Tuning an antibody against a Roseomonas cytosolic protein

The starting design is an antibody Fv that sits against a helix and the loop preceding it on a cytosolic protein from Roseomonas. All structures and binding effects described here are computed, not measured.

Target: MTEDTVAKTETLVRHLREQEHHAEADRLQAAVKEKQGGNAFLEGLRDVCQTVLTALEAIDPKTELLAEELRLEIDRRLGHNPAPPPTEKA

Starting design: VH: QITLKESGPTLVKPTQTLTLTCTFSGFSIDDDAAFASWIRQPPGKALEWLASIRFLDEKHYNPSLKSRLTVTKDTSKNQVVLTMTNMDPVDTATYYCARTDGLYFAYWGQGTLVTVSS VL: DIQMTQSPSSLSTSVGDRVTITCRASQDVDDYLAWYQQKPGKAPKLLIYDASKLQSGVASRFSGSGSGTDFTFTISSLQPEDVATYFCQQLESFPWTFGQGTKLEIK

The prefixes H: and L: mark the antibody's heavy and light chains, each numbered sequentially. Residues without a prefix belong to the target.

H:Phe35, H:Leu103, L:Phe94 and L:Trp96 gather around Pro61 near the start of the helix, and L:Tyr32 lies against Lys62. The CDR-H2 loop crosses the acidic Glu64 and Glu68, while the backbone of H:Asp31 hydrogen bonds to Arg76 farther along. This design is the first running best, and each variant is made from the running best and compared with it.

Variant 1. H:Phe35 in CDR-H1 rests against Pro61 and Glu64. Does mutating it to Val favour or disfavour binding?

Prediction: It strongly disfavours binding. No reliable pose emerges. Valine is probably too short to fill the space the ring occupies beside Pro61.

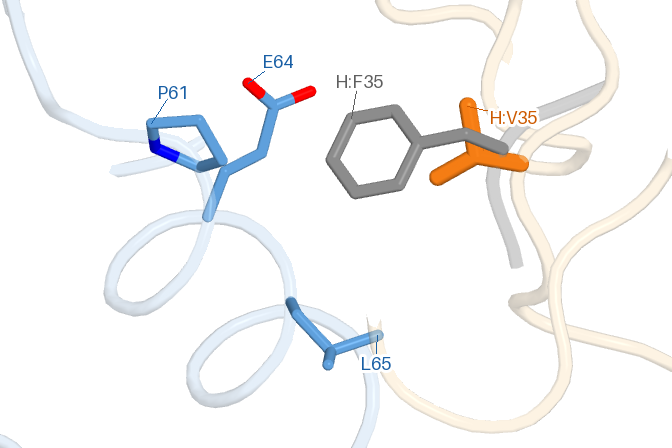
H:Phe35 to Val is laid onto the earlier pose near Pro61, Glu64 and Leu65, with the old side chain gray, the new one orange and target residues blue. In every panel, a dashed line is a polar contact in that particular model; the description keeps to bonds found in a majority of the models.

Variant 2. Suppose H:Phe35 to Asn is combined with H:Leu56 to Gln, replacing the same ring and a CDR-H2 leucine that touches Leu53 and Arg71. What would happen to binding?

Prediction: It would probably weaken greatly. The antibody again cannot be placed with confidence. Given variant 1, losing the ring could be enough, although the two mutations are not separated here.

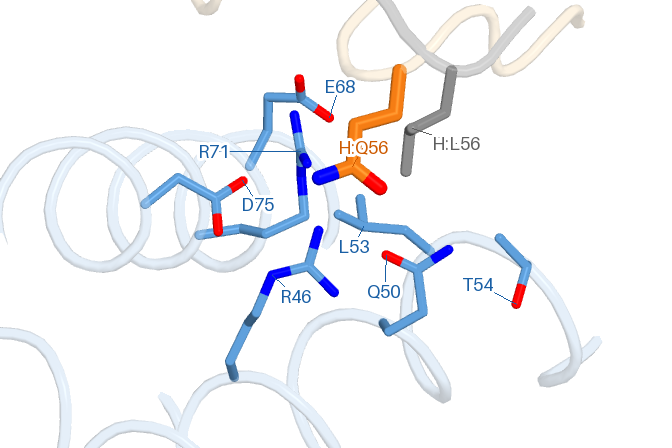
H:Leu56 to Gln is laid onto the earlier pose near Leu53, Glu68 and Arg71.

Variant 3. H:Phe55 in CDR-H2 leans on Glu68. What happens if we go with H:Phe55 to Pro?

Prediction: Binding improves, and this becomes the running best. The pose shifts, and proline touches both Glu68 and Leu72. Its neighbour H:Leu56 gains contact with both and a backbone hydrogen bond to Glu68, while H:Phe35 leaves Glu64. Proline restricts the backbone, so it may hold the loop in a shape that suits the helix.

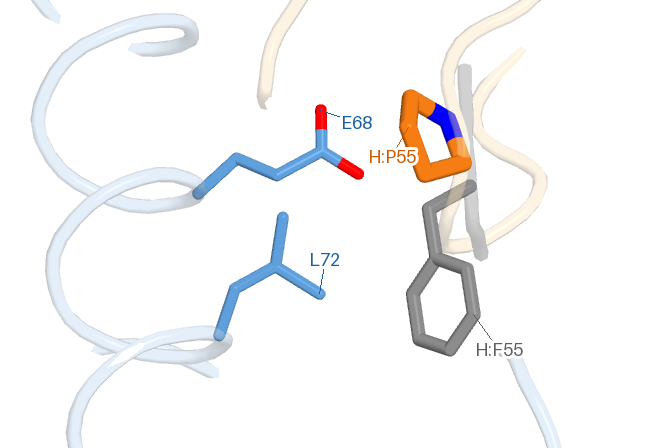
H:Phe55 to Pro is shown beside Glu68 and Leu72, with the old binder laid onto the new pose.

Variant 4. H:Ala34 in CDR-H1 only grazes Leu65, as L:Ser93 in CDR-L3 does Pro61. Does pairing H:Ala34 to Val with L:Ser93 to Phe favour or disfavour binding?

Prediction: It strongly disfavours binding. The pose becomes uncertain. Both mutations add bulk, which might crowd the interface or distort a loop.

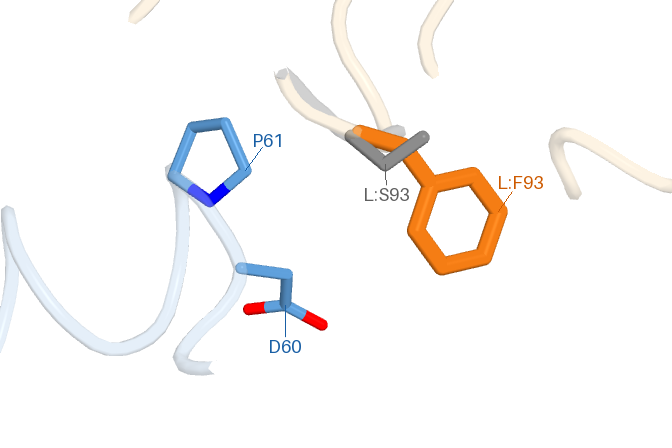
L:Ser93 to Phe is shown beside Asp60 and Pro61.

Variant 5. In CDR-H2, H:Arg54 forms salt bridges with Glu64 and Glu68, and H:Tyr61 touches Glu88. Suppose we introduce H:Arg54 to Tyr and H:Tyr61 to Gly. How would binding respond?

Prediction: It would likely be much weaker. No dependable pose is found. A rigid ring may fit poorly between the glutamates, or glycine may loosen the loop's support.

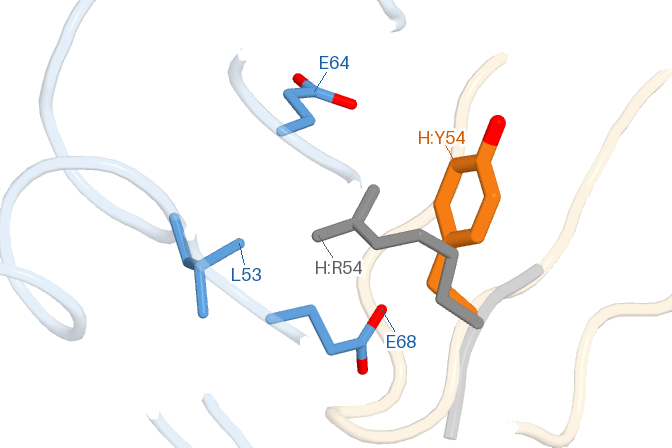
H:Arg54 to Tyr is laid onto the earlier pose near Leu53, Glu64 and Glu68.

Variant 6. H:Leu56 lies across Glu68, Arg71 and Leu72, its backbone hydrogen bonded to Glu68. What happens with H:Leu56 to Asn?

Prediction: Binding gets much weaker. Asparagine keeps the Glu68 interactions but loses Arg71 and Leu72. H:Phe35 also trades Pro61 for Glu64, and H:Arg54 stops packing against Glu68. This compact polar side chain seems unable to cover the same stretch of helix.

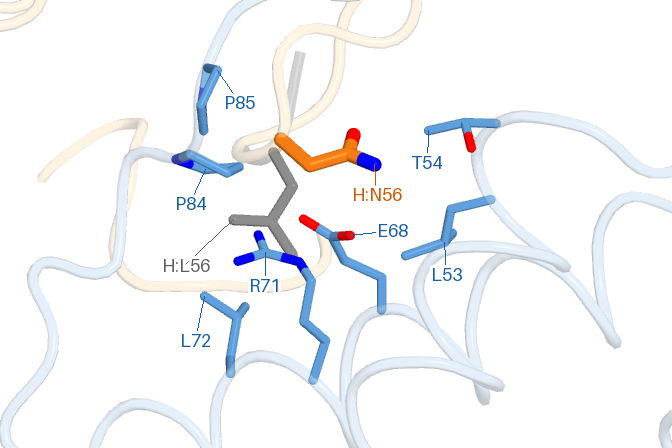
H:Leu56 to Asn is shown with Glu68, Arg71 and Leu72.

Variant 7. H:Glu58 in CDR-H2 touches Lys89 and sits near the similarly charged Glu64, while L:Trp96 in CDR-L3 meets Pro61. Does H:Glu58 to Val with L:Trp96 to Phe favour or disfavour binding?

Prediction: It favours binding, and both mutations join the running best. Valine contacts Leu53, and the smaller ring still meets Pro61. Elsewhere, L:Glu92 gains a salt bridge to Lys62 and H:Arg54 reaches Leu65, though H:Phe35 loses Pro61 and Leu65, and H:Pro55 loses Glu68. Exchanging charge repulsion for a hydrophobic contact plausibly helps, but neither mutation is tested alone.

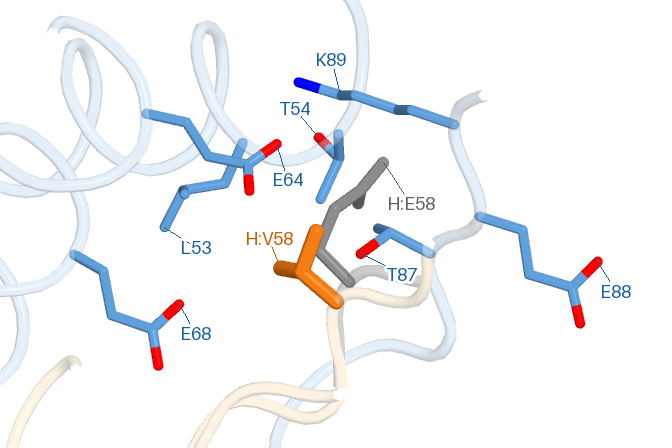
H:Glu58 to Val is shown with Leu53, Glu64 and Lys89.

Variant 8. H:Ala33 in CDR-H1 touches Glu68 and Glu69. H:Arg54 lies along Glu64, Leu65 and Glu68, with a salt bridge to Glu64. Suppose we introduce H:Ala33 to Arg and H:Arg54 to Lys. What would follow?

Prediction: Binding would probably weaken. The new arginine forms a salt bridge with Glu69 but leaves Glu68, and lysine keeps the Glu64 bridge but leaves Leu65. The lost packing may outweigh an extra charge pair.

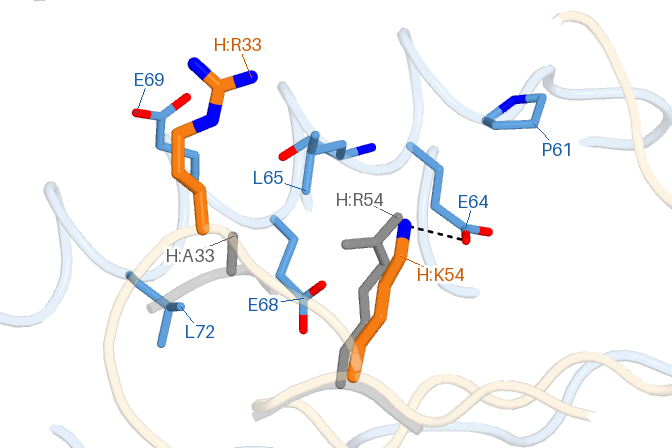
H:Arg54 to Lys and H:Ala33 to Arg are shown with Glu64, Leu65, Glu68 and Glu69.

Variant 9. In CDR-H2, H:Arg54 pairs with Glu64, H:Val58 touches Leu53, and H:His60 contacts Lys89 and hydrogen bonds to Glu64. What happens if we combine H:Arg54 to Leu, H:Val58 to Ile and H:His60 to Asn?

Prediction: Binding improves, and all three are carried forward. Leucine gives up the salt bridge but lies against Glu64 and Glu68. Isoleucine spans Leu53, Glu64 and Thr87, and asparagine preserves the hydrogen bond. H:Phe35 regains Pro61 and Leu65, and H:Asp31 recovers its backbone bond to Arg76. Glutamates have nonpolar stems, and together these mutations may cover them better while leaving Glu64 a polar partner.

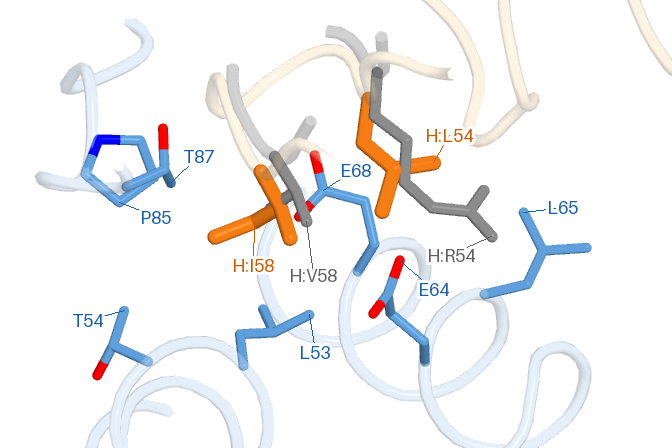
H:Arg54 to Leu and H:Val58 to Ile are shown with Leu53, Glu64, Glu68 and Thr87.

Variant 10. H:Leu103 in CDR-H3 sits against Pro61 and Lys62. Does H:Leu103 to Phe favour or disfavour binding?

Prediction: It does neither, so leucine stays. The ring keeps both contacts and adds Leu65. Either hydrophobic side chain appears adequate here.

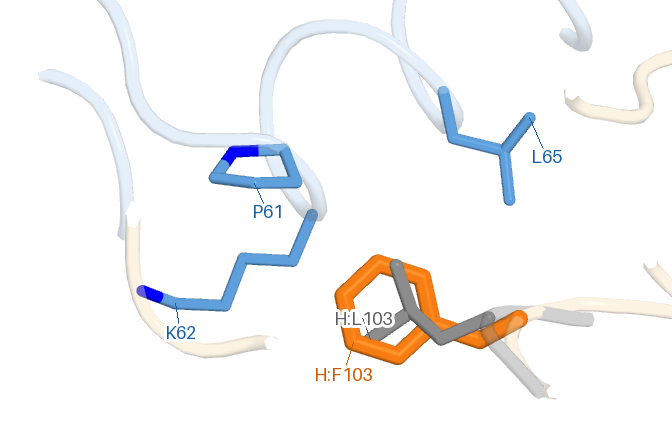
H:Leu103 to Phe is shown with Pro61, Lys62 and Leu65.

Variant 11. H:Asp57 in CDR-H2 skims Glu68, Pro85 and Thr87, and L:Tyr32 in CDR-L1 rests on Lys62. Suppose both are mutated to Asn. What would happen to binding?

Prediction: Probably little change, and neither is kept. H:Asn57 has no lasting contact, and L:Asn32 hardly reaches Lys62. H:Leu103 also loses Lys62, and H:Asp31 loses its bond to Arg76, suggesting that these interactions contribute only modestly.

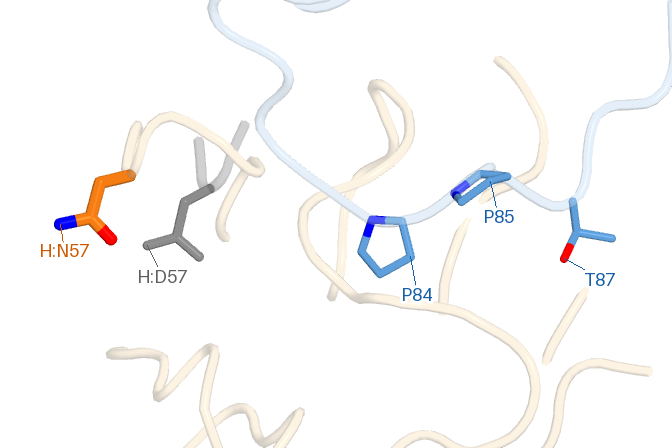
H:Asp57 to Asn is shown with Pro84, Pro85 and Thr87.

Variant 12. H:Ala33 touches Glu68 and Glu69, and L:Tyr32 touches Lys62. What happens if we go with H:Ala33 to Arg and L:Tyr32 to Phe?

Prediction: Binding gets much weaker. Phenylalanine keeps Lys62, arginine again bridges to Glu69 while leaving Glu68, and the H:Asp31 bond to Arg76 disappears. Shared with variant 8, the bulky arginine is the likelier cause, though it is not isolated.

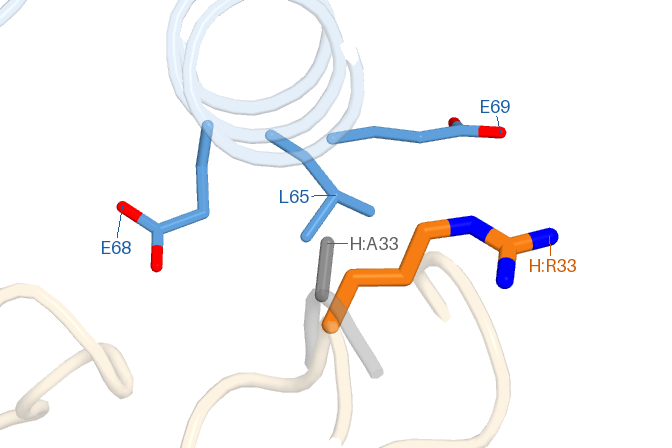
H:Ala33 to Arg is shown with Leu65, Glu68 and Glu69.

Variant 13. H:Leu103 contacts Pro61 and Lys62, L:Tyr32 contacts Lys62, and L:Leu91 in CDR-L3 brushes Pro61. Does combining H:Leu103 to Tyr, L:Tyr32 to Gly and L:Leu91 to His favour or disfavour binding?

Prediction: It strongly disfavours binding. The new tyrosine meets Pro61 and Leu65 and hydrogen bonds to Glu64, but neither it nor glycine holds Lys62. Histidine remains marginal. H:Ala33 loses both glutamates and H:Asp31 its bond to Arg76, so the combination may disturb how CDR-H1 sits.

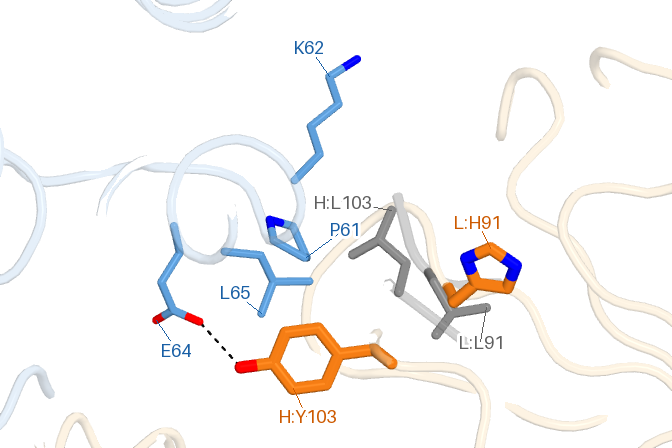
H:Leu103 to Tyr and L:Leu91 to His are shown with Pro61, Lys62, Glu64 and Leu65.

Variant 14. H:Phe35 covers Pro61 and Leu65, H:Ile58 spans Leu53, Glu64 and Thr87, and L:Phe94 in CDR-L3 meets Pro61 and Glu64. Suppose we introduce H:Phe35 to Arg, H:Ile58 to Gly and L:Phe94 to Tyr. How would binding change?

Prediction: It would probably weaken. Arginine hydrogen bonds to the Pro61 backbone and forms a salt bridge with Glu64, and tyrosine also hydrogen bonds to Glu64. Glycine keeps none of isoleucine's contacts. The new polar bonds apparently fail to repay the lost hydrophobic packing.

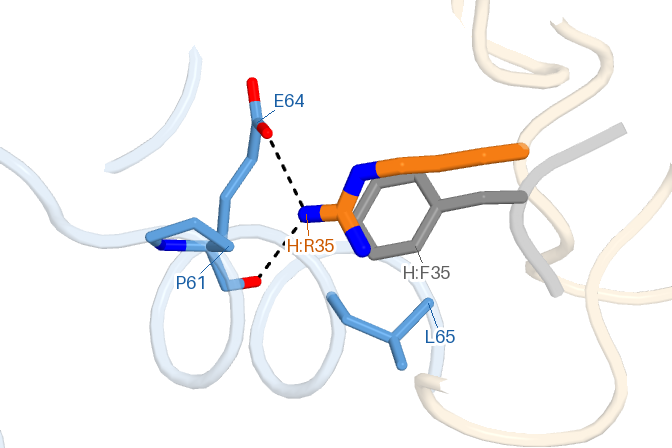
H:Phe35 to Arg is shown with Pro61, Glu64 and Leu65.

Variant 15. H:Phe35 lies on Pro61 and Leu65, and H:Leu54 on Glu64 and Glu68. What happens with H:Phe35 to Val and H:Leu54 to Asp?

Prediction: Binding gets much weaker. No convincing pose remains. Valine alone has a similar effect in variant 1, and aspartate probably adds repulsion from the glutamates.

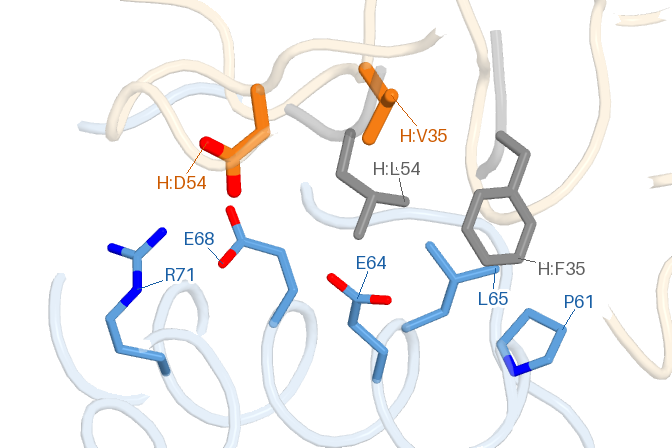
H:Leu54 to Asp and H:Phe35 to Val are laid onto the earlier pose near Pro61, Glu64, Leu65 and Glu68.

Variant 16. L:Ser93 grazes Pro61, while L:Phe96 sits against it. Does L:Ser93 to Phe with L:Phe96 to Ile favour or disfavour binding?

Prediction: It does neither, and the running best stands. L:Phe93 scarcely reaches Pro61 and isoleucine loses steady contact, while L:Phe94 picks up Asp60. Tolerance of L:Phe93 here points to H:Ala34 to Val as the trouble in variant 4, although the surrounding sequences differ.

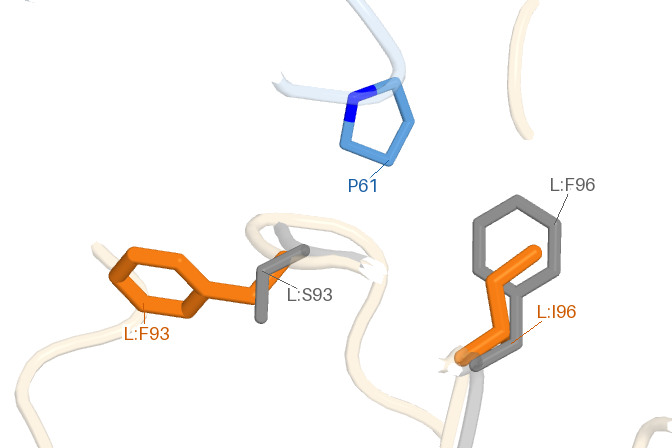
L:Ser93 to Phe and L:Phe96 to Ile are shown with Pro61.

Variant 17. H:Asp31 bonds to Arg76 through its backbone, H:Pro55 touches Glu68, and H:Gly102 in CDR-H3 skims Leu65. Suppose we introduce H:Asp31 to Ser, H:Pro55 to Asp and H:Gly102 to Leu. What would happen to binding?

Prediction: It would likely weaken. Serine loses the Arg76 bond, and leucine adds no firm contact. Aspartate makes a backbone hydrogen bond to Glu68 but brings a negative charge beside it. That repulsion and the loss of proline's rigidity may both contribute.

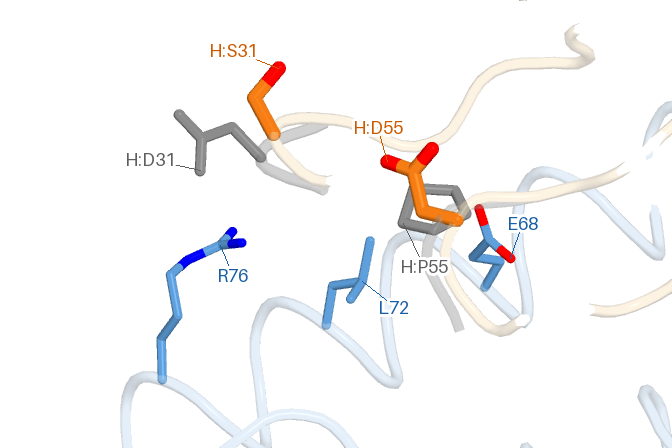
H:Pro55 to Asp and H:Asp31 to Ser are shown with Glu68, Leu72 and Arg76.

Variant 18. H:Leu56 contacts Glu68, Arg71, Leu72 and Pro85. What happens if we go with H:Leu56 to Gln alone?

Prediction: Binding is roughly unchanged, so leucine stays. Glutamine loses Pro85 but keeps the helix contacts and the backbone bond to Glu68, and adds a hydrogen bond to Arg71. Set beside the shorter asparagine of variant 6, this suggests that reach matters more here than polarity. It also implicates H:Phe35 to Asn in variant 2.

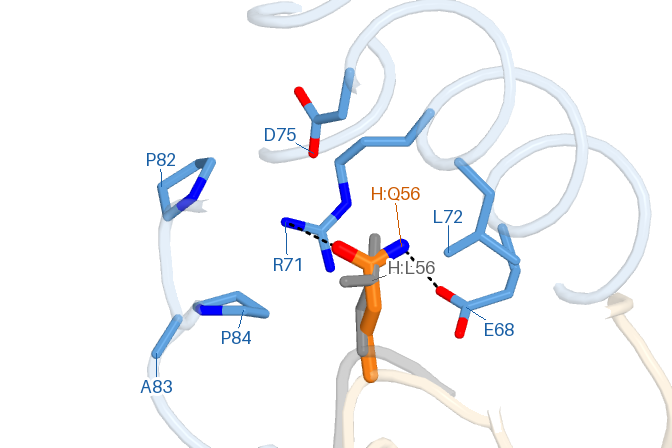
H:Leu56 to Gln is shown with Glu68, Arg71 and Leu72.

The overall best is variant 9, predicted to bind far better than the start, with a confidently modelled interface. It carries H:Arg54 to Leu, H:Phe55 to Pro, H:Glu58 to Ile, H:His60 to Asn and L:Trp96 to Phe.

Final design: VH: QITLKESGPTLVKPTQTLTLTCTFSGFSIDDDAAFASWIRQPPGKALEWLASILPLDIKNYNPSLKSRLTVTKDTSKNQVVLTMTNMDPVDTATYYCARTDGLYFAYWGQGTLVTVSS VL: DIQMTQSPSSLSTSVGDRVTITCRASQDVDDYLAWYQQKPGKAPKLLIYDASKLQSGVASRFSGSGSGTDFTFTISSLQPEDVATYFCQQLESFPFTFGQGTKLEIK

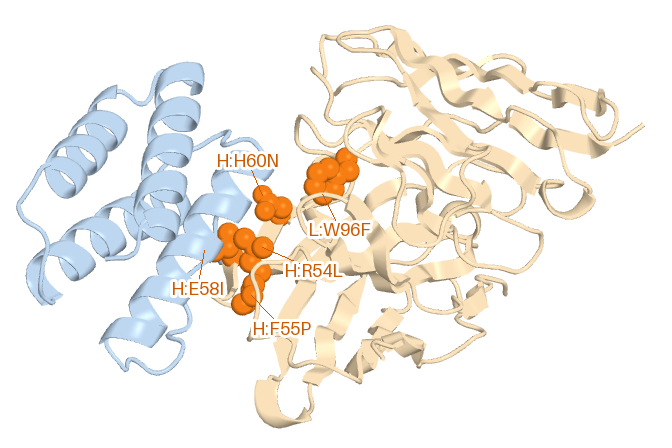
The whole final complex is shown with the target pale blue, the binder pale orange and side chains that differ from the start as orange spheres.

Against this target, the predictions favour a hydrophobic cluster around Pro61 and Leu65. Its best-supported member is the ring of H:Phe35, joined by L:Phe94 and either Leu or Phe at H:103. Along the helix they favour proline at H:55 and a side chain at H:56 that reaches Arg71 and Leu72, as Leu and Gln do. Around Leu53, Glu64 and Glu68 they favour, as a set, nonpolar H:Leu54 and H:Ile58 with a hydrogen bond donor at H:60.

The predictions argue against small replacements for H:Phe35 and against Asn at H:56. Less directly, since the evidence comes from combined mutations, they discourage enlarging H:Ala33 or H:Ala34 and placing acids at H:54, H:55 or H:58. Although this face of the target is acidic, they favour close packing over added salt bridges.